A phenylalanine on a β-strand, flanked by charged loops, marks this site on 5-hydroxyisourate hydrolase from Pezizales. The binder is a helical miniprotein of 81 residues.

Target sequence: MSTPTPAPKPAVTCHVLNTATGKPAPGIPCTLSRFLKLDDGTPSSSSFEVARALTNDDGRVAQWETRQKGAAGRLVVEEGFTYKIRFETWEYFGGETFFPYVEVVFTVKDAAQHYHIPLLLAPYSYTTYRGS

Starting binder: QRRRARRRIVERAFEVLARALELDENFDRLYELISEIERKRSTEELLKLFKELARYLRKRGFEEFYEEVKELIRELEELLQ

All structures and outcomes here are computed, so real binding may differ. Each design mutates the reference, the best binder so far, and is compared with it.

## Design 1

What does Arg7Glu + Asp28His do to the starting binder?

Prediction: Affinity decreases. In helix 1, Glu7 replaces a salt bridge to target Asp40 with a like-charge pairing. In helix 2, His28 loses the aspartate's hydrogen bonds to the backbone of target Lys69 and Gly70. Either could be responsible.

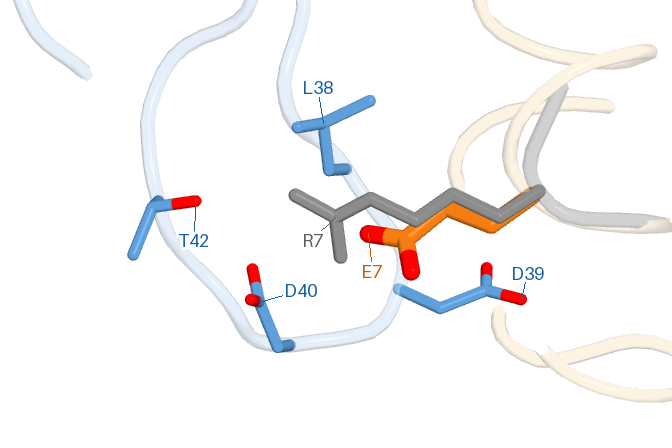
Arg7Glu near target Asp39 and Asp40, with the old side chain gray, the new one orange and target residues blue. Here and below, any dashes link polar atoms that lie close in one sampled model; the text follows the consensus of the predictions, so the two can differ.

## Design 2

How does Arg6Lys + Glu11Leu fare?

Prediction: The pair is tolerated, with no clear gain, so the reference stays. Leu11 rests against target Leu38 as the glutamate did. The binder loses the salt bridge from position 6 to target Asp39 and the contact from Ile34 to target Leu36, suggesting neither is essential.

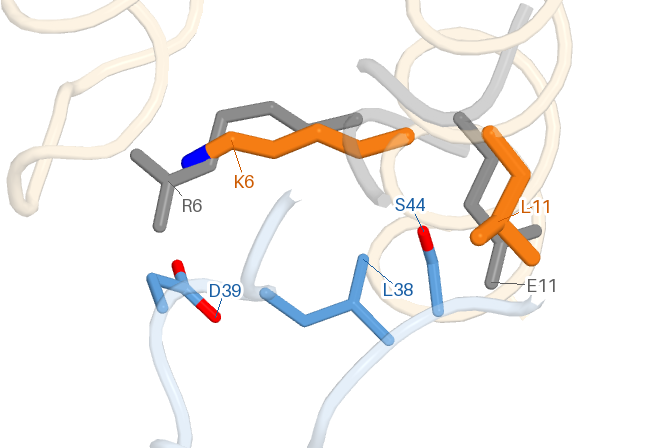
Arg6Lys + Glu11Leu with target Leu38, Asp39 and Ser44.

## Design 3

What follows from Phe14Val + Glu38Tyr?

Prediction: Binding is greatly impaired, and no reliable complex emerges. In the reference, Phe14 covers target Leu36, Lys37, Leu38 and Ser44. Glu38 forms a salt bridge with target Arg34, hydrogen-bonds to the Lys37 backbone and touches Phe81. Valine is much smaller than phenylalanine, and tyrosine lacks glutamate's charge.

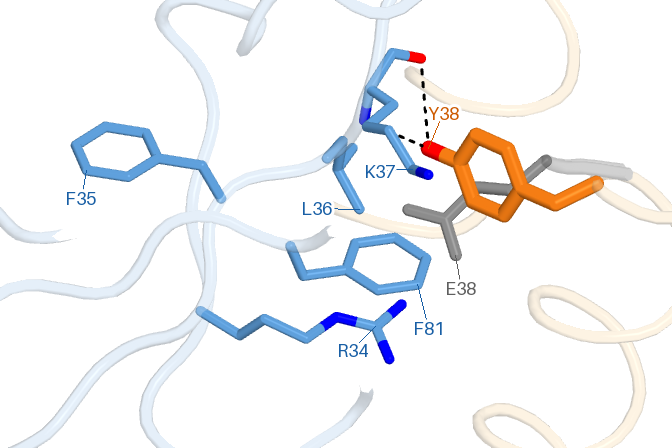
Glu38Tyr with target Arg34, Lys37 and Phe81.

## Design 4

What about Ala18Tyr + Leu21Trp in helix 1?

Prediction: These mutations are severely damaging and leave the binder's placement uncertain. Ala18 lies just within reach of target Ser46 to Phe48, and Leu21 sits against Phe48. Two large rings may overcrowd this space.

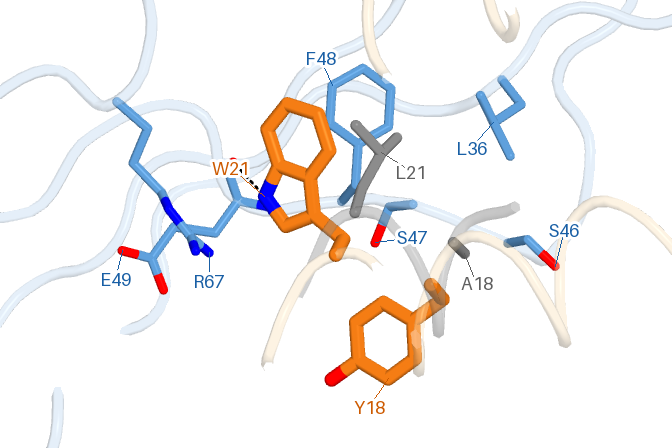
Ala18Tyr + Leu21Trp with target Ser46, Phe48 and Arg67.

## Design 5

What happens with Phe14Tyr + Glu38Pro?

Prediction: Affinity falls sharply. Tyr14 keeps the ring's contacts and adds a hydrogen bond to the target's Lys37 backbone. Pro38 gives up the glutamate's salt bridge and hydrogen bond and may distort helix 2, making it the likelier cause.

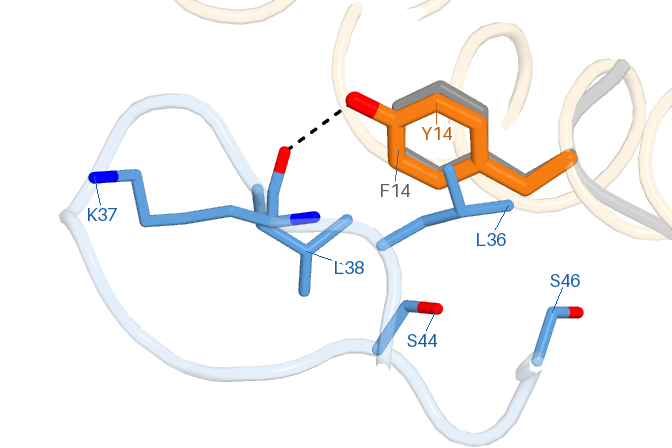
Phe14Tyr with target Leu36, Lys37, Leu38 and Ser44.

## Design 6

How does Phe14Leu + Tyr31Arg compare?

Prediction: Binding is much weaker. Leu14 retains only target Leu36. Tyr31, in helix 2, hydrogen-bonds to target Arg34 and Glu78 in the reference. Arg31 keeps its contact with Phe48 and forms a salt bridge with Glu78, but brings positive charge close to Arg34.

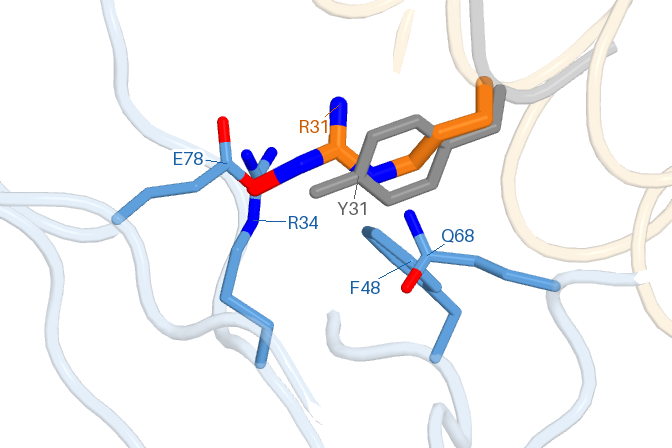
Tyr31Arg with target Arg34, Phe48 and Glu78.

## Design 7

What is the effect of Leu21Phe + Lys40Ala?

Prediction: Binding improves, and this becomes the reference. Phe21 keeps the contact with target Phe48 and the backbone hydrogen bond to Arg67, while binder Phe27 now reaches target Val50. Loop residue 40 loses only a glancing contact with target Asp39. Better aromatic packing is plausible, though neither mutation is tested alone.

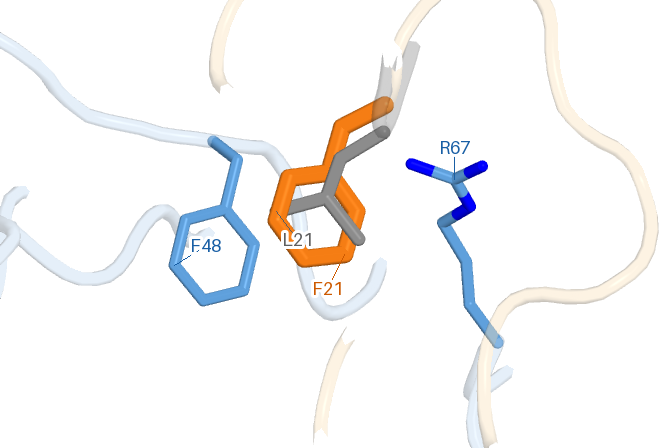
Leu21Phe with target Phe48 and Arg67.

## Design 8

Where does Glu25Lys + Glu38Leu lead?

Prediction: Affinity drops steeply, with no dependable binding arrangement. Loop residue Glu25 only grazes target Lys69, though reversing its charge could cause repulsion. Leucine at 38 cannot supply the salt bridge to target Arg34, probably the greater loss.

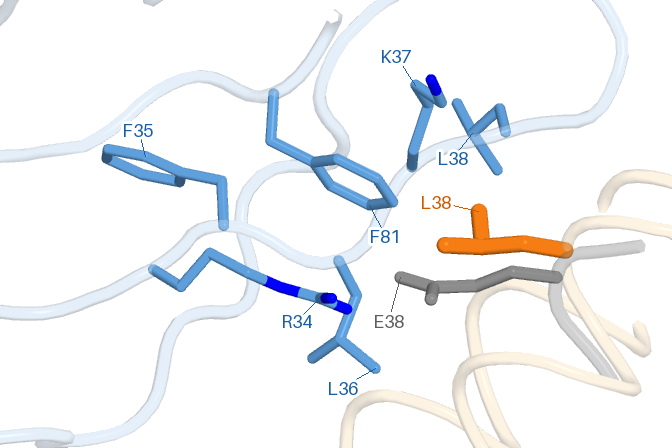
Glu38Leu, overlaid on the earlier design's pose, with target Arg34, Lys37 and Phe81.

## Design 9

And Phe21His + Glu38Arg?

Prediction: The pair is highly damaging, and the complex cannot be placed with confidence. Histidine offers target Phe48 a smaller, more polar ring, while Arg38 would confront target Arg34 with its own charge.

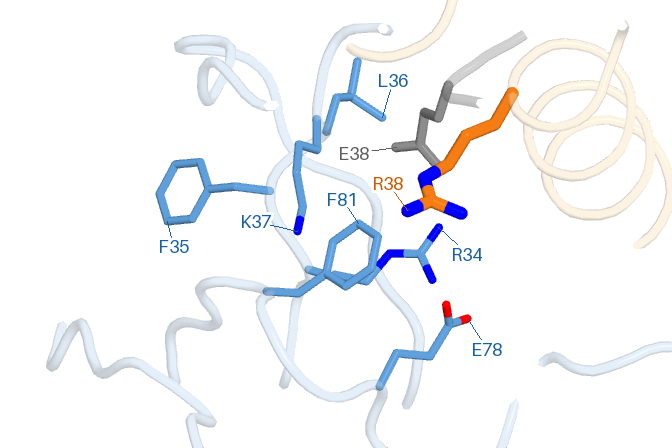
Glu38Arg with target Arg34, Glu78 and Phe81.

## Design 10

What does Phe14Val + Glu15Asp bring?

Prediction: Binding is strongly impaired. Val14 touches target Leu36, Ser44 and Ser46 but no longer Lys37 or Leu38. Position 15 remains marginal beside Ser46, so the missing ring is the likelier cause. New contacts from binder Arg7 and Glu11 do not compensate.

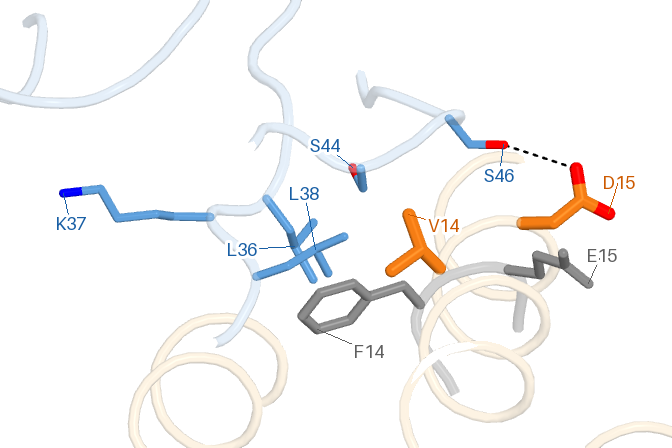
Phe14Val + Glu15Asp with target Leu36, Leu38 and Ser46.

## Design 11

How does the binder respond to Glu25Leu + Tyr31Trp?

Prediction: Affinity decreases. Leu25 makes no lasting target contact. Trp31 spreads across target Phe48, Val50, Gln68 and Glu78, but loses the tyrosine's hydrogen bonds. Extra bulk may be a poor substitute for a hydroxyl beside these charged residues.

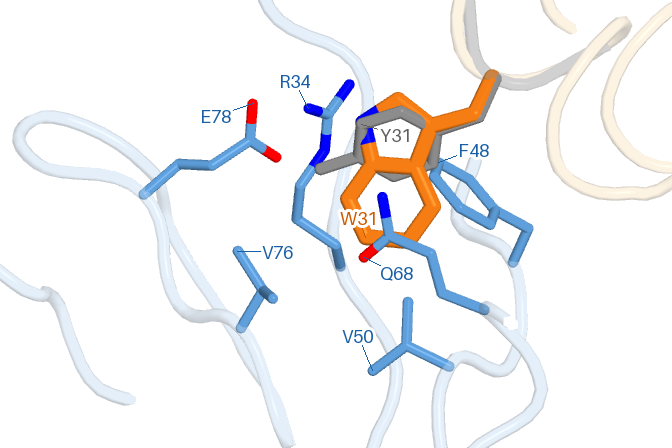
Tyr31Trp with target Arg34, Phe48, Val50 and Glu78.

## Design 12

What comes of Phe14Leu + Tyr31Leu?

Prediction: A large loss of affinity results. Leu14 again reaches only target Leu36. Leu31 contacts target Phe48 and Gln68 but cannot hydrogen-bond to Arg34 or Glu78, so hydrophobicity alone seems insufficient to replace the two rings.

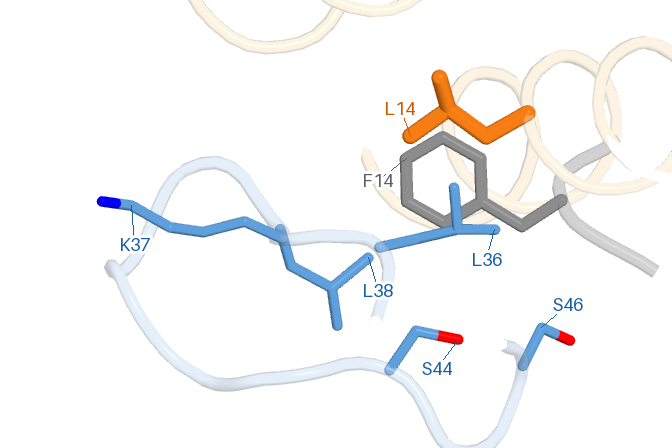
Phe14Leu with target Leu36, Lys37 and Leu38.

## Design 13

What does Phe14Leu + Glu38Asp change?

Prediction: Binding suffers greatly, and no trustworthy complex forms. Aspartate keeps the charge but may be too short to link target Arg34 and the Lys37 backbone. The simultaneous loss of Phe14 leaves that unresolved.

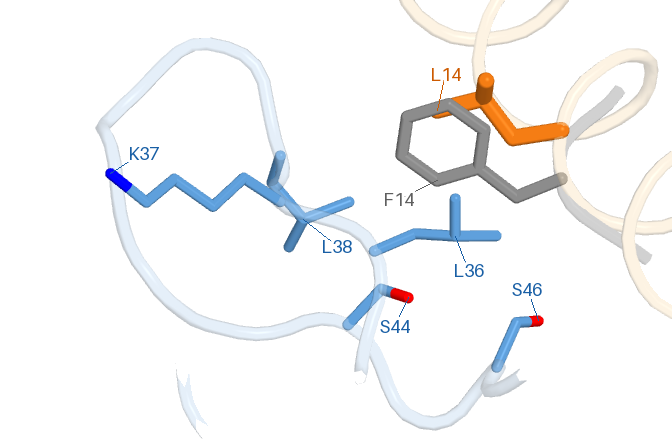
Phe14Leu with target Leu36, Leu38 and Ser44.

## Design 14

How about Arg7Leu + Ile34Tyr?

Prediction: This is very damaging. Leu7 trades the salt bridge with target Asp40 for contact with Asp39. In helix 2, Tyr34 keeps target Leu36 and adds hydrogen bonds to Arg34 and the Lys37 backbone. However, binder Phe14 loses Lys37 and Ser44, and Phe27 loses Val50, suggesting that the added bulk unsettles the fit.

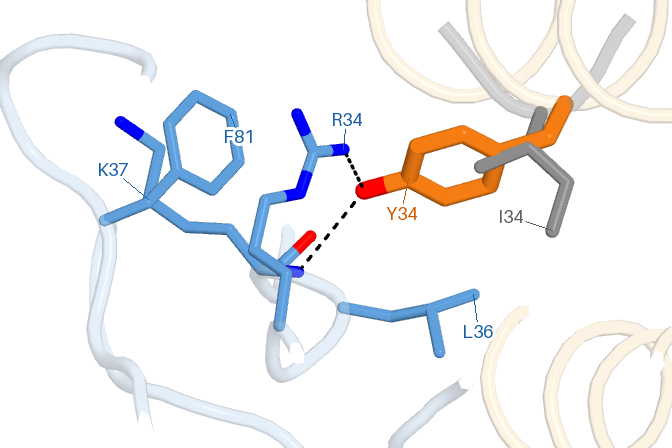
Ile34Tyr with target Arg34, Leu36 and Lys37.

## Design 15

What results from Phe14Leu + Glu15Leu?

Prediction: Affinity decreases markedly. Leu14 holds only target Leu36, and Leu15 merely brushes Leu36 and Ser46, apparently too little to replace the ring. Binder Arg7 takes over from Arg6 in pairing with target Asp39.

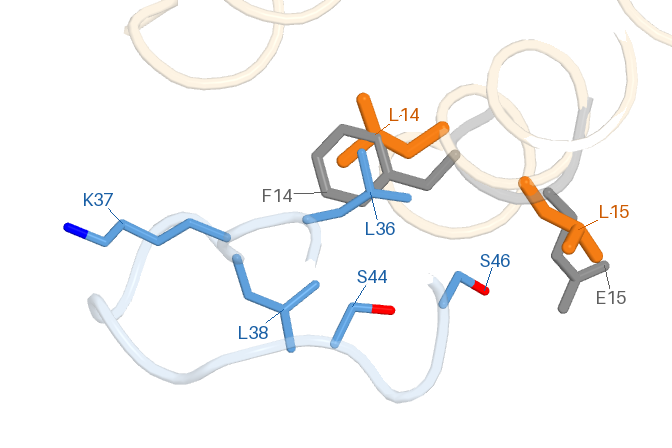
Phe14Leu + Glu15Leu with target Leu36 and Ser46.

## Design 16

How does Ala18Lys + Asp28Glu turn out?

Prediction: Binding is impaired, although Lys18 now rests on target Ser46 and binder Glu15 hydrogen-bonds to it. Glu28 loses the backbone hydrogen bonds to target Lys69 and Gly70 and most contact with Gln68. That loop may need aspartate's shorter reach.

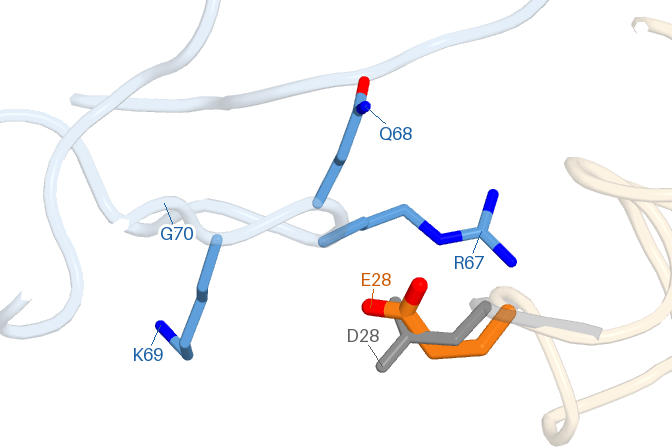
Asp28Glu with target Gln68, Lys69 and Gly70.

## Design 17

What does Phe14Leu + Asp28Glu yield?

Prediction: Affinity is far lower. Leu14 keeps only target Leu36, Glu28 has no stable partner, and binder Phe27 slips off target Phe48 and Val50. Both sides of the interface appear loosened, despite new contacts from binder Phe21 and Tyr31.

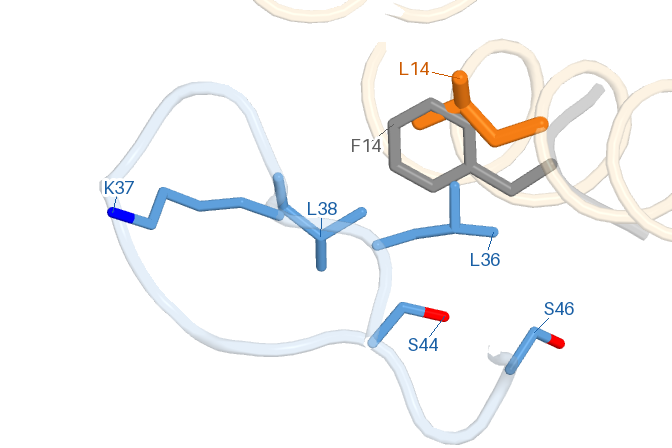
Phe14Leu with target Leu36, Lys37 and Ser44.

## Design 18

What is the outcome of Phe14Tyr + Ile34Ala?

Prediction: The pair is advantageous and becomes the reference. Tyr14 preserves the ring's packing and hydrogen-bonds to the target's Lys37 backbone. Ala34 largely withdraws from target Leu36, which binder Glu38 now contacts, while Tyr31 loses its hydrogen bond to target Arg34. Either mutation may supply the gain, but the result supports proline as the problem in design 5.

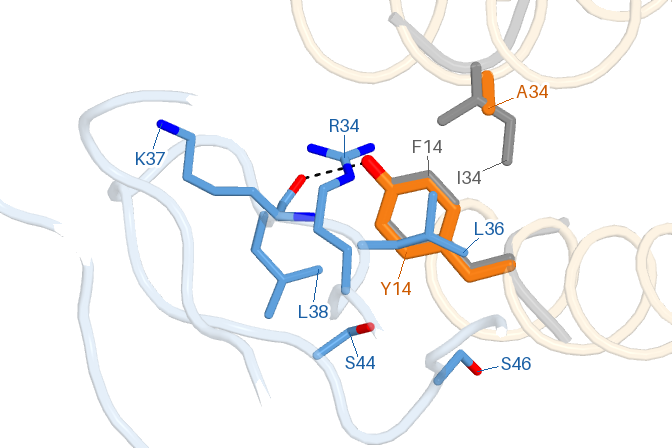
Phe14Tyr + Ile34Ala with target Arg34, Leu36, Lys37 and Leu38.

## What does this target want from a binder?

The best design is design 18, carrying Phe14Tyr + Leu21Phe + Ile34Ala + Lys40Ala. It has a confidently modelled interface and is predicted to bind far better than the starting binder.

Final binder: QRRRARRRIVERAYEVLARAFELDENFDRLYELASEIERARSTEELLKLFKELARYLRKRGFEEFYEEVKELIRELEELLQ

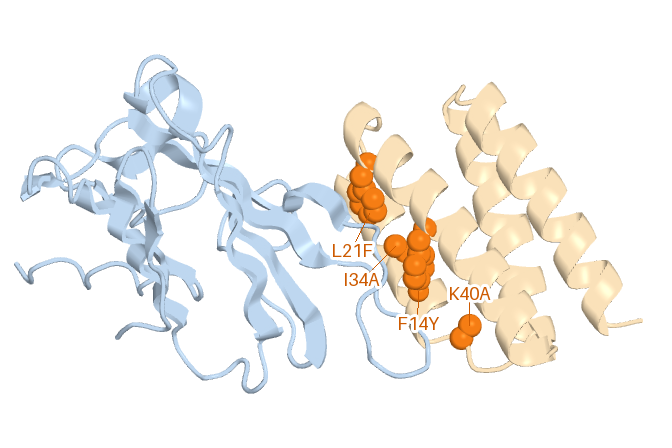
The final complex, with the target pale blue, the binder pale orange and side chains that differ from the start as orange spheres.

Because mutations come in pairs, individual roles are inferred. The predictions favor an aromatic ring at binder position 14, lying across target Leu36 to Leu38, with tyrosine adding a backbone hydrogen bond. They also favor Phe21, Phe27 and Tyr31 around target Phe48, with Tyr31 hydrogen-bonded to Glu78.

Acidic residues of specific lengths appear to secure the edges: binder Glu38 for target Arg34 and the Lys37 backbone, and binder Asp28 for the Lys69 and Gly70 backbone. Binder Arg7 suits target Asp40, while positions 6 and 11 seem more forgiving.

The predictions argue against valine or leucine at 14, replacing Asp28, Tyr31 or Glu38, adding bulk at 18 or 34, and placing like charges opposite target Arg34 or Asp40.